Designing a minibinder against an Actinokineospora DUF4365 protein

Our target is a DUF4365 domain-containing protein from Actinokineospora, possibly just one domain of it. The site spans its N-terminal helix and nearby loops and strands, where a hydrophobic patch is bordered by arginines.

Here is the target: MVDARRVLEDRAVIRVTSLFQESGHVVQKIDGHNDFGEDLYVSFTESCRPTGYTIAVQVKGGLSYRSARGYRVRVRQHAESWRKANAPVVCVVYDPTTDLLYWANASEQLRSAVSLRSIEIPRSAVLDLASVEAFVRDLREYIDDRPAGARLG

And here is our starting minibinder, 90 residues long: MSEFARRLREDYNRMKRRFLREISEMYDAHKEEKRRRGGDDDDDDDDDDDDDENDEFVEILDLLLYYFMLFDDAFQAVMRELERRERERQ

Predicted complex (target, then binder):
């Protein structure tokens, strides 16, 4: 029998890939053999030139990620991997009933809380062609503000 | 001819929106019913979201959504082909 969550997730990965590629960014699919909880790398470009900013994206799809306040992605066994990742990890949820993508910066939430069980995604945090420029700006600012001294600017 | 294609797209999109809304409402009603049954009403809501992992009803709704998306893909492909054929007649 078809695993509904797996097939909806695969469809969501295609939607996310298309969004960033249409916006001019470079997308690399991550081999599913690793268990680090990351599906894609997205490298931001500006005027068709690389910026040096890269994020990792974890993609989920289906009704089971809906919550009372928006969407929720369980951290499960990924907490250590996501905290240690050089590239920030962003969670994206595809809701098939709205046909929209929603997002949150998981690395940011994990940094703010010691024992976070879930990444909370607000219902207002839609990721689409209209919001992708702001999304990129937010993630570039997040990366620039990290204490590692990797300022680009 | 192009009126037939336009009207078909409009009618289909209306039905699609209705279908997706009804699935969403069935899910919300199911979650509310689970909360009432599972909770003694003691505000124990922190673990309810985990139950979807093994919830057969939610799996069925996701499967319906998946197969509907396959049908939606096929519908869009048919409409693109119809429009291509109309352009060739021009």

Nothing is measured in a lab: the structures are computed, and each effect is judged by how a prediction model rates the interface.

At the start, the binder's helix 1 meets target L63, R66 and T97. An acidic stretch, running from a loop into helix 2, faces target R74, R76 and R117, while helix 3 lies against the target's N-terminal helix, L63 and P96. Each mutant is built on the best design so far, the incumbent, and compared with it.

1. Modeling suggests that with D50E/L65F the binder loses a great deal of affinity. In the incumbent, binder D50 in helix 2 forms a salt bridge with target R74, and L65 in helix 3 nestles against target L63, P96 and T97. The mutant cannot be placed reliably on the target, so we have no new contacts to explain the loss. We keep the starting design.

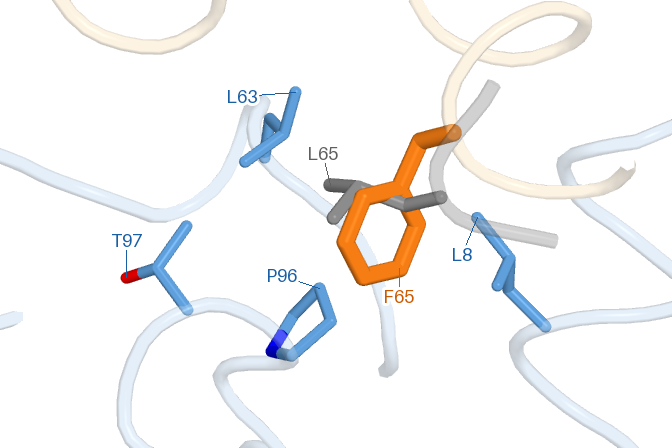
L65F near target L8, L63, P96 and T97, with the old side chain gray, the new one orange and target residues blue. These views use one predicted model apiece and draw its polar contacts as dashes; the discussion ignores those that don't recur across predictions.

2. Set against the incumbent, Y27L/D47E is predicted to be equivalent. Leucine in helix 1 still rests against target L63 and R66, though it cannot make tyrosine's hydrogen bond to the L63 backbone. The lengthened loop acid switches from target R117 to R72, and binder K31 gains a hydrogen bond to the target's R66 backbone. These exchanges may cancel out, and neither mutation is kept.

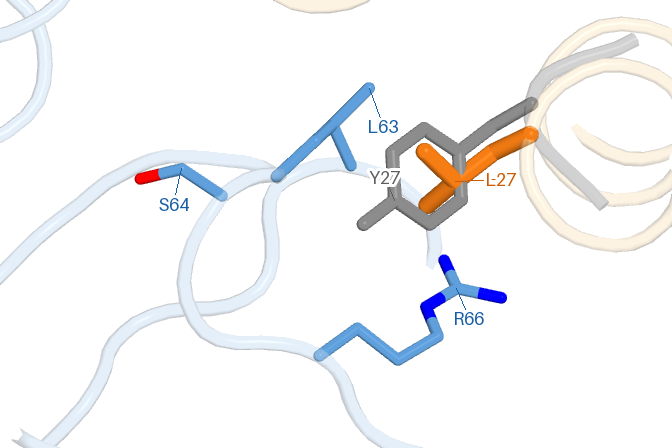
Y27L beside target L63, S64 and R66.

3. We evaluate E53R/Y66A, which neither helps nor hurts predicted binding. In helix 2, a salt bridge to target R76 gives way to two neighboring positive charges. In helix 3, alanine touches target A4 as well as V7, and binder L63, Y67 and L70 pick up target M1, V2 and V7, although other packing is lost. A closer fit there may offset the repulsion. The incumbent stays.

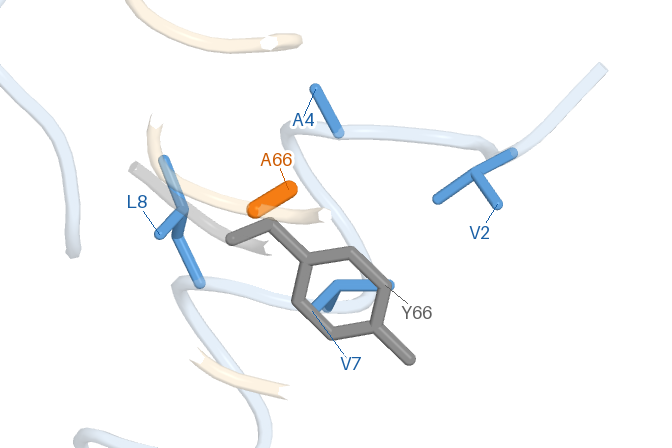
Y66A with target V2, A4, V7 and L8.

4. D62L/D73E: a better binder, by prediction. Binder D62 in helix 3 hydrogen-bonds to the target's L63 backbone, but holds a charge against nonpolar L8 and L63. Leucine gives up that bond and settles against target A4 and L63, plausibly sparing the cost of burying an acid. Binder E73 preserves the salt bridge to target R11, and binder K16 gains one to target D99. We cannot divide the credit, and both mutations go forward.

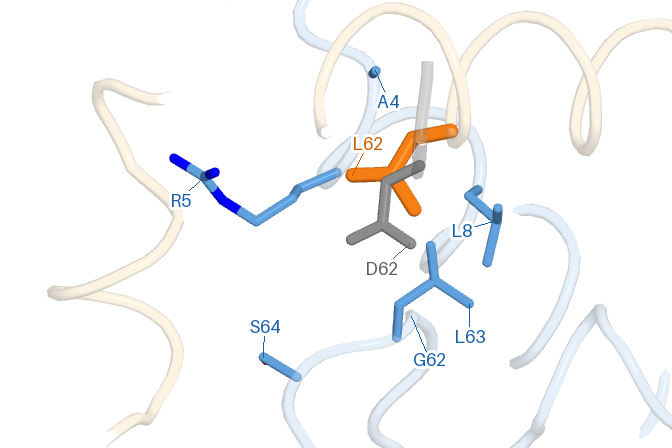
D62L among target A4, R5, L8, G62, L63 and S64.

5. With L20T/Y27V, modeling suggests a large loss of affinity. These helix 1 positions still touch target T97 and L63, respectively, but the binder shifts and loses its salt bridges to target D99 and R72. Shorter, beta-branched side chains are less suited to a helix and may not hold it in the same place. We discard both.

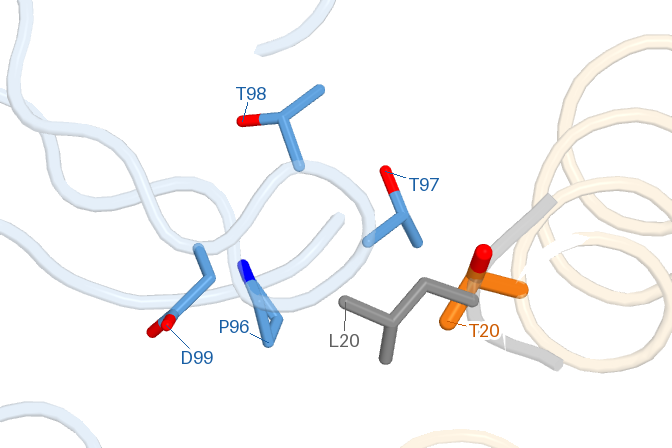
L20T next to target P96, T97, T98 and D99.

6. Compared with the incumbent, L62F/L70M is computed to be far worse. In helix 3, phenylalanine leaves target A4 and contacts R5, L8 and L63, while methionine loses the glancing contact that binder L70 has with target R11. The ring may be too bulky for this spot, though the contacts alone do not explain so large a drop. Both leucines stay.

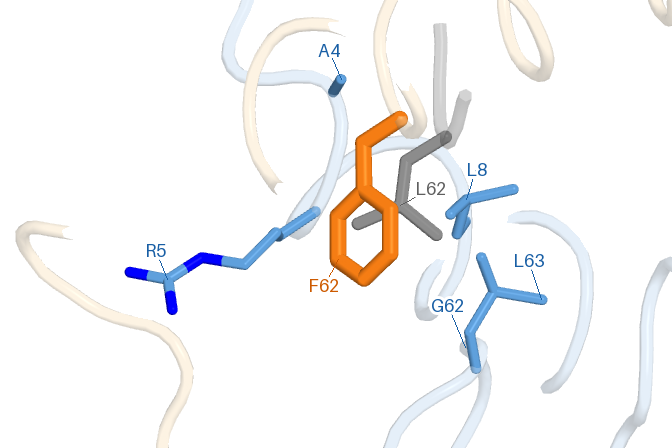
L62F amid target A4, R5, L8, G62 and L63.

7. Next we assess S24D/D49E, which helps predicted binding. In helix 1, aspartate turns a hydrogen bond with target R66 into a salt bridge. In helix 2, binder D49 hydrogen-bonds to target S64, whereas the longer glutamate lies along target Y65 and R74, bonds to the R74 backbone and pairs with R76. Both acids seem well placed for this positive rim, and the mutant becomes the incumbent.

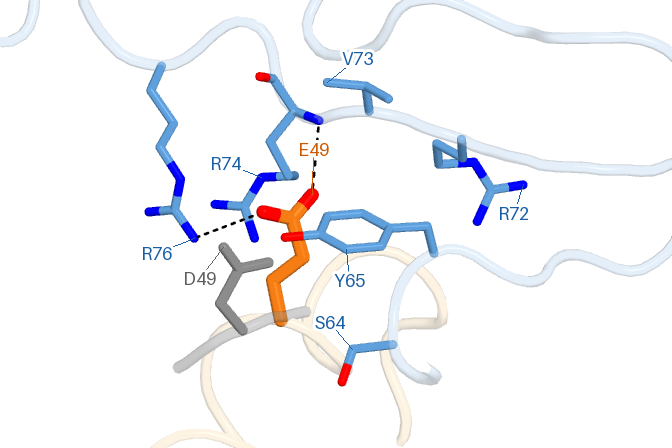
D49E with target S64, Y65, R72, R74 and R76.

8. D28E/D50E/E56P/Y66A: a predicted gain in binding. Binder E28 maintains the salt bridge to target R66, E50 gives up those to target R74 and R76, and position 56 in helix 3 has no lasting contact either way. Tyrosine's contacts with target V7 and R11 become alanine's with A4 and V7, and binder D47 now pairs with target R76. The small side chain may let the helices fit more snugly, as suspected in mutant 3, but it is never tested alone. All four go forward.

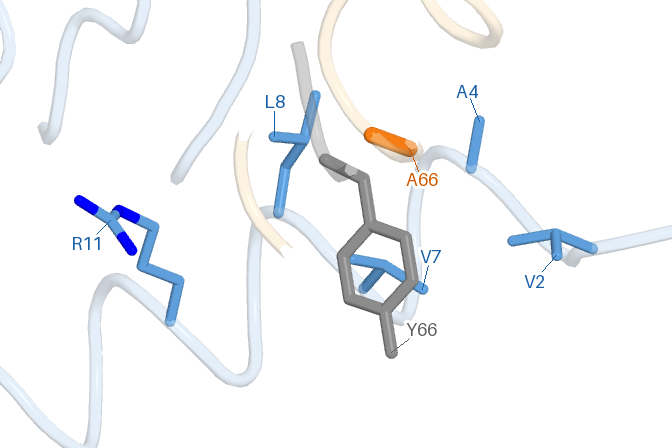
Y66A facing target V2, A4, V7, L8 and R11.

9. Modeling suggests that with E59N/E73D the binder retains its affinity. In helix 3, asparagine reduces a salt bridge with target R5 to a hydrogen bond. Binder E73 by now only grazes target R11, and aspartate restores that salt bridge. One charge pair seems to be traded for another, and the incumbent stands.

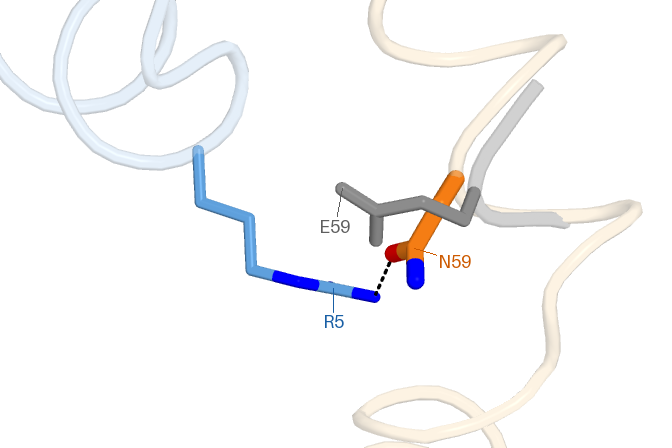
E59N beside target R5.

10. Relative to the incumbent, D45S/D47Y comes out level in the prediction. Removing these loop acids costs the salt bridges to target R117 and R76. However, the backbone of binder Y47 hydrogen-bonds to target R72, and binder D48 finds target R74. With so many acids nearby, this stretch can apparently rearrange to compensate. Neither mutation is kept.

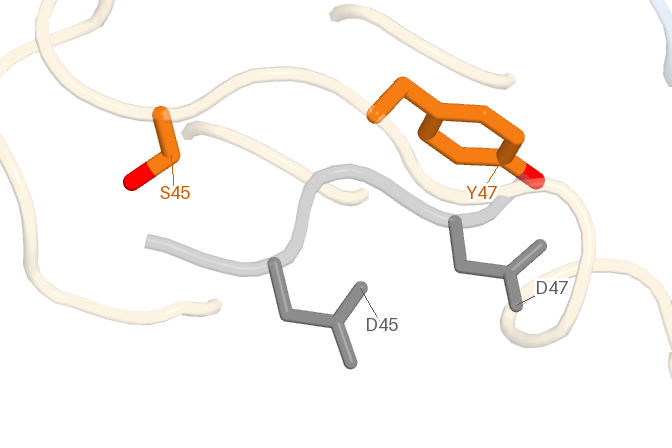
D47Y and D45S, with the old binder laid onto the new pose and no target residue near enough to draw.

11. We test Y27I/D45E, which hurts predicted binding. Isoleucine still meets target L63 and R66 but lacks the hydrogen bond to the L63 backbone. The loop glutamate loses target R117, and neighboring acids lose contacts too. Leucine gives up the same hydrogen bond in mutant 2 without a net penalty, so beta-branching or the disturbed loop is a likelier cause. We keep the incumbent.

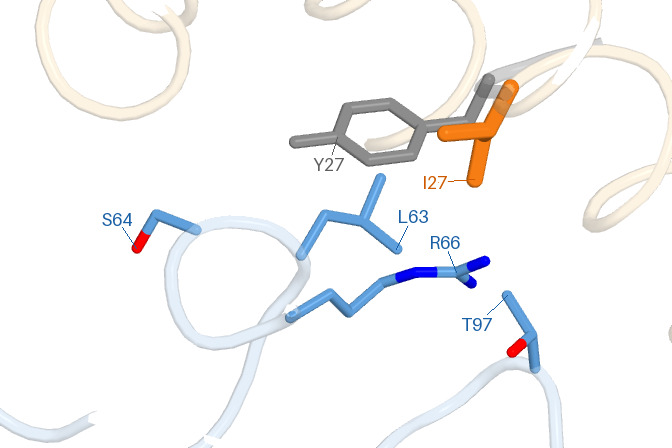
Y27I near target L63, S64, R66 and T97.

12. D44G/A66Y/L70V/E73K: a far worse binder, as modeled. Loop position 44 has no stable partner before or after. In helix 3, the restored tyrosine touches target V2 and V7 instead of A4 and V7, valine falls short of V7, and lysine replaces an acid near target R11 without finding a partner. Poorer packing and an unfavorable charge could both contribute, and all four are dropped.

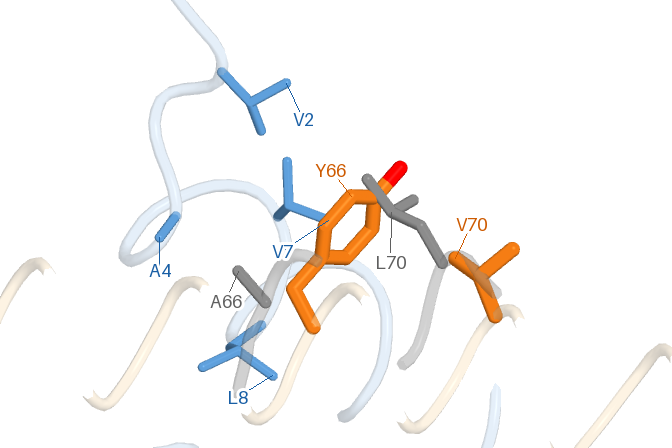
A66Y and L70V opposite target V2, A4, V7 and L8.

13. For L65F/M69E, modeling points to a steep fall in affinity. In helix 3, phenylalanine keeps leucine's contacts with target L8, L63 and P96 and adds T97. Glutamate gains a salt bridge to target R15 but loses methionine's contact with P96. Both mutants containing L65F fare very poorly, which suggests crowding, though a charge beside the hydrophobic patch may also cost something. Neither mutation goes forward.

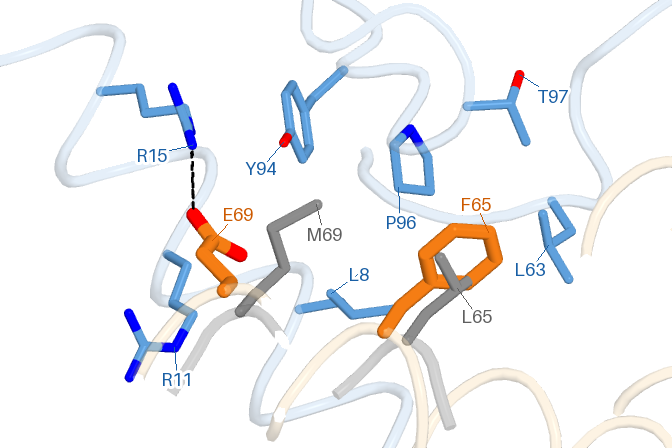
L65F and M69E with target L8, R11, R15, L63, Y94, P96 and T97.

14. Against the incumbent, Y27H/D47N/E49D/E59D is predicted to be worse. Histidine touches target L63 but loses the backbone hydrogen bond and the R66 contact. Neutral binder N47 lets go of target R74 and R76, and the shorter D49 loses its bonds to target Y65 and R76. Binder D59 still pairs with target R5. A looser hold on the positive rim may explain the result, and the incumbent remains.

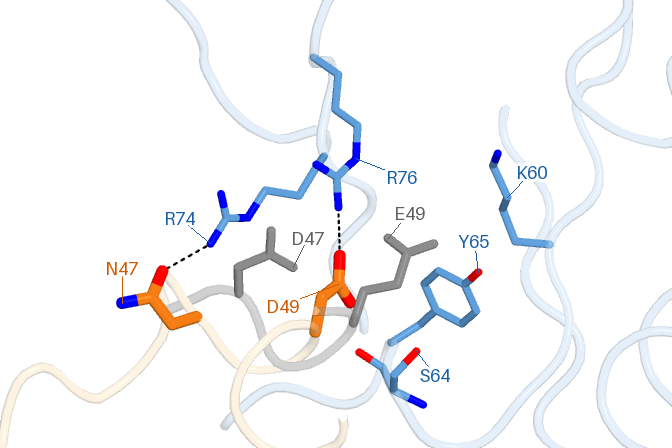
E49D and D47N near target K60, S64, Y65, R74 and R76.

15. We evaluate L20V/D47A/E49D/E59L, which badly hurts predicted binding. Valine still touches target T97, but binder Y27 loses its hydrogen bond to target L63. Alanine and leucine forfeit salt bridges to target R76 and R5, respectively. This time binder D49 pairs with target R74 and R76, though it leaves Y65. So the shorter acid can reach the arginines, and the damage may lie elsewhere, perhaps in helix 1. Nothing is carried forward.

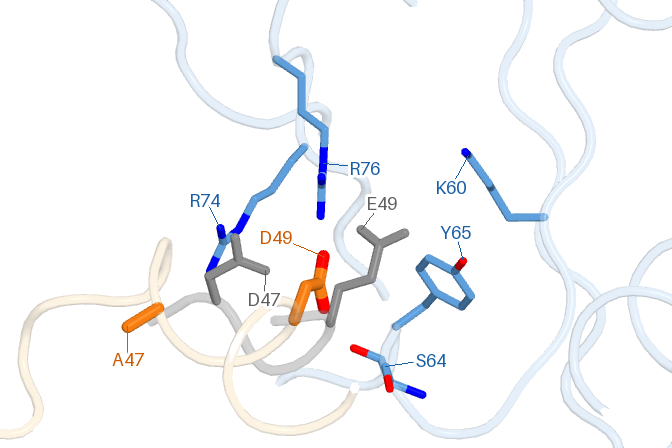
E49D and D47A beside target K60, S64, Y65, R74 and R76.

16. L20M/D46E: a weaker binder, according to the prediction. Methionine maintains the contact with target T97, but nearby binder K16 no longer lies against target D99. In the loop, binder D46 has a salt bridge to target R72, whereas glutamate holds R72 and R74 only through its own backbone. Either mutation could be responsible, and we keep neither.

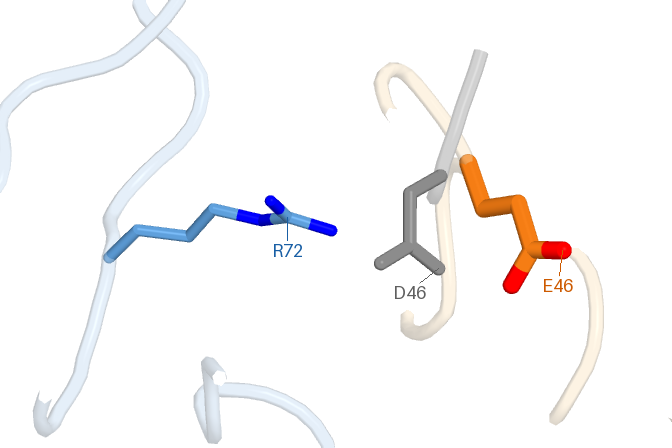
D46E next to target R72.

That leaves mutant 8 as our best design, predicted to bind far better than the start. It carries S24D/D28E/D49E/D50E/E56P/D62L/Y66A/D73E.

Here is its sequence: MSEFARRLREDYNRMKRRFLREIDEMYEAHKEEKRRRGGDDDDDDDDDEEDDENDPFVEILLLLLAYFMLFDEAFQAVMRELERRERERQ

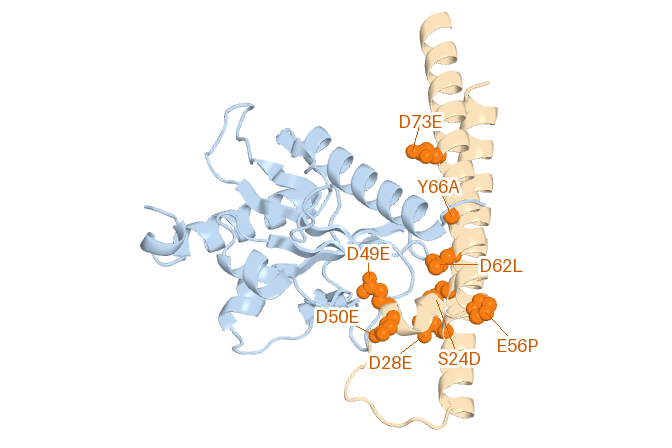
The final complex, with the target pale blue, the binder pale orange and side chains that differ from the start as orange spheres.

So what does this target want? Our mutations always come in groups, so preferences at single positions are inferences. At the center, the predictions favor a nonpolar helix 3 face of modest bulk: binder L62 and L65 against target L63, a small A66 against target A4 and V7, M69 on target P96, and L70 on target V7. In helix 1, they favor L20 on target T97 and Y27 on target L63 and R66, with leucine apparently tolerated at 27.

Around that center, they favor acids facing arginines: binder D24 and E28 for target R66, binder D46 for target R72, and binder D47 and E49 for target R76. Binder E59 and D72 cover target R5 and R11. Some of these salt bridges seem expendable when another forms instead.

What the predictions disfavor are designs with phenylalanine at binder position 62 or 65, a replacement for L20, beta-branched residues at 27, charge in the hydrophobic face, or several lost salt bridges with nothing to make up for them.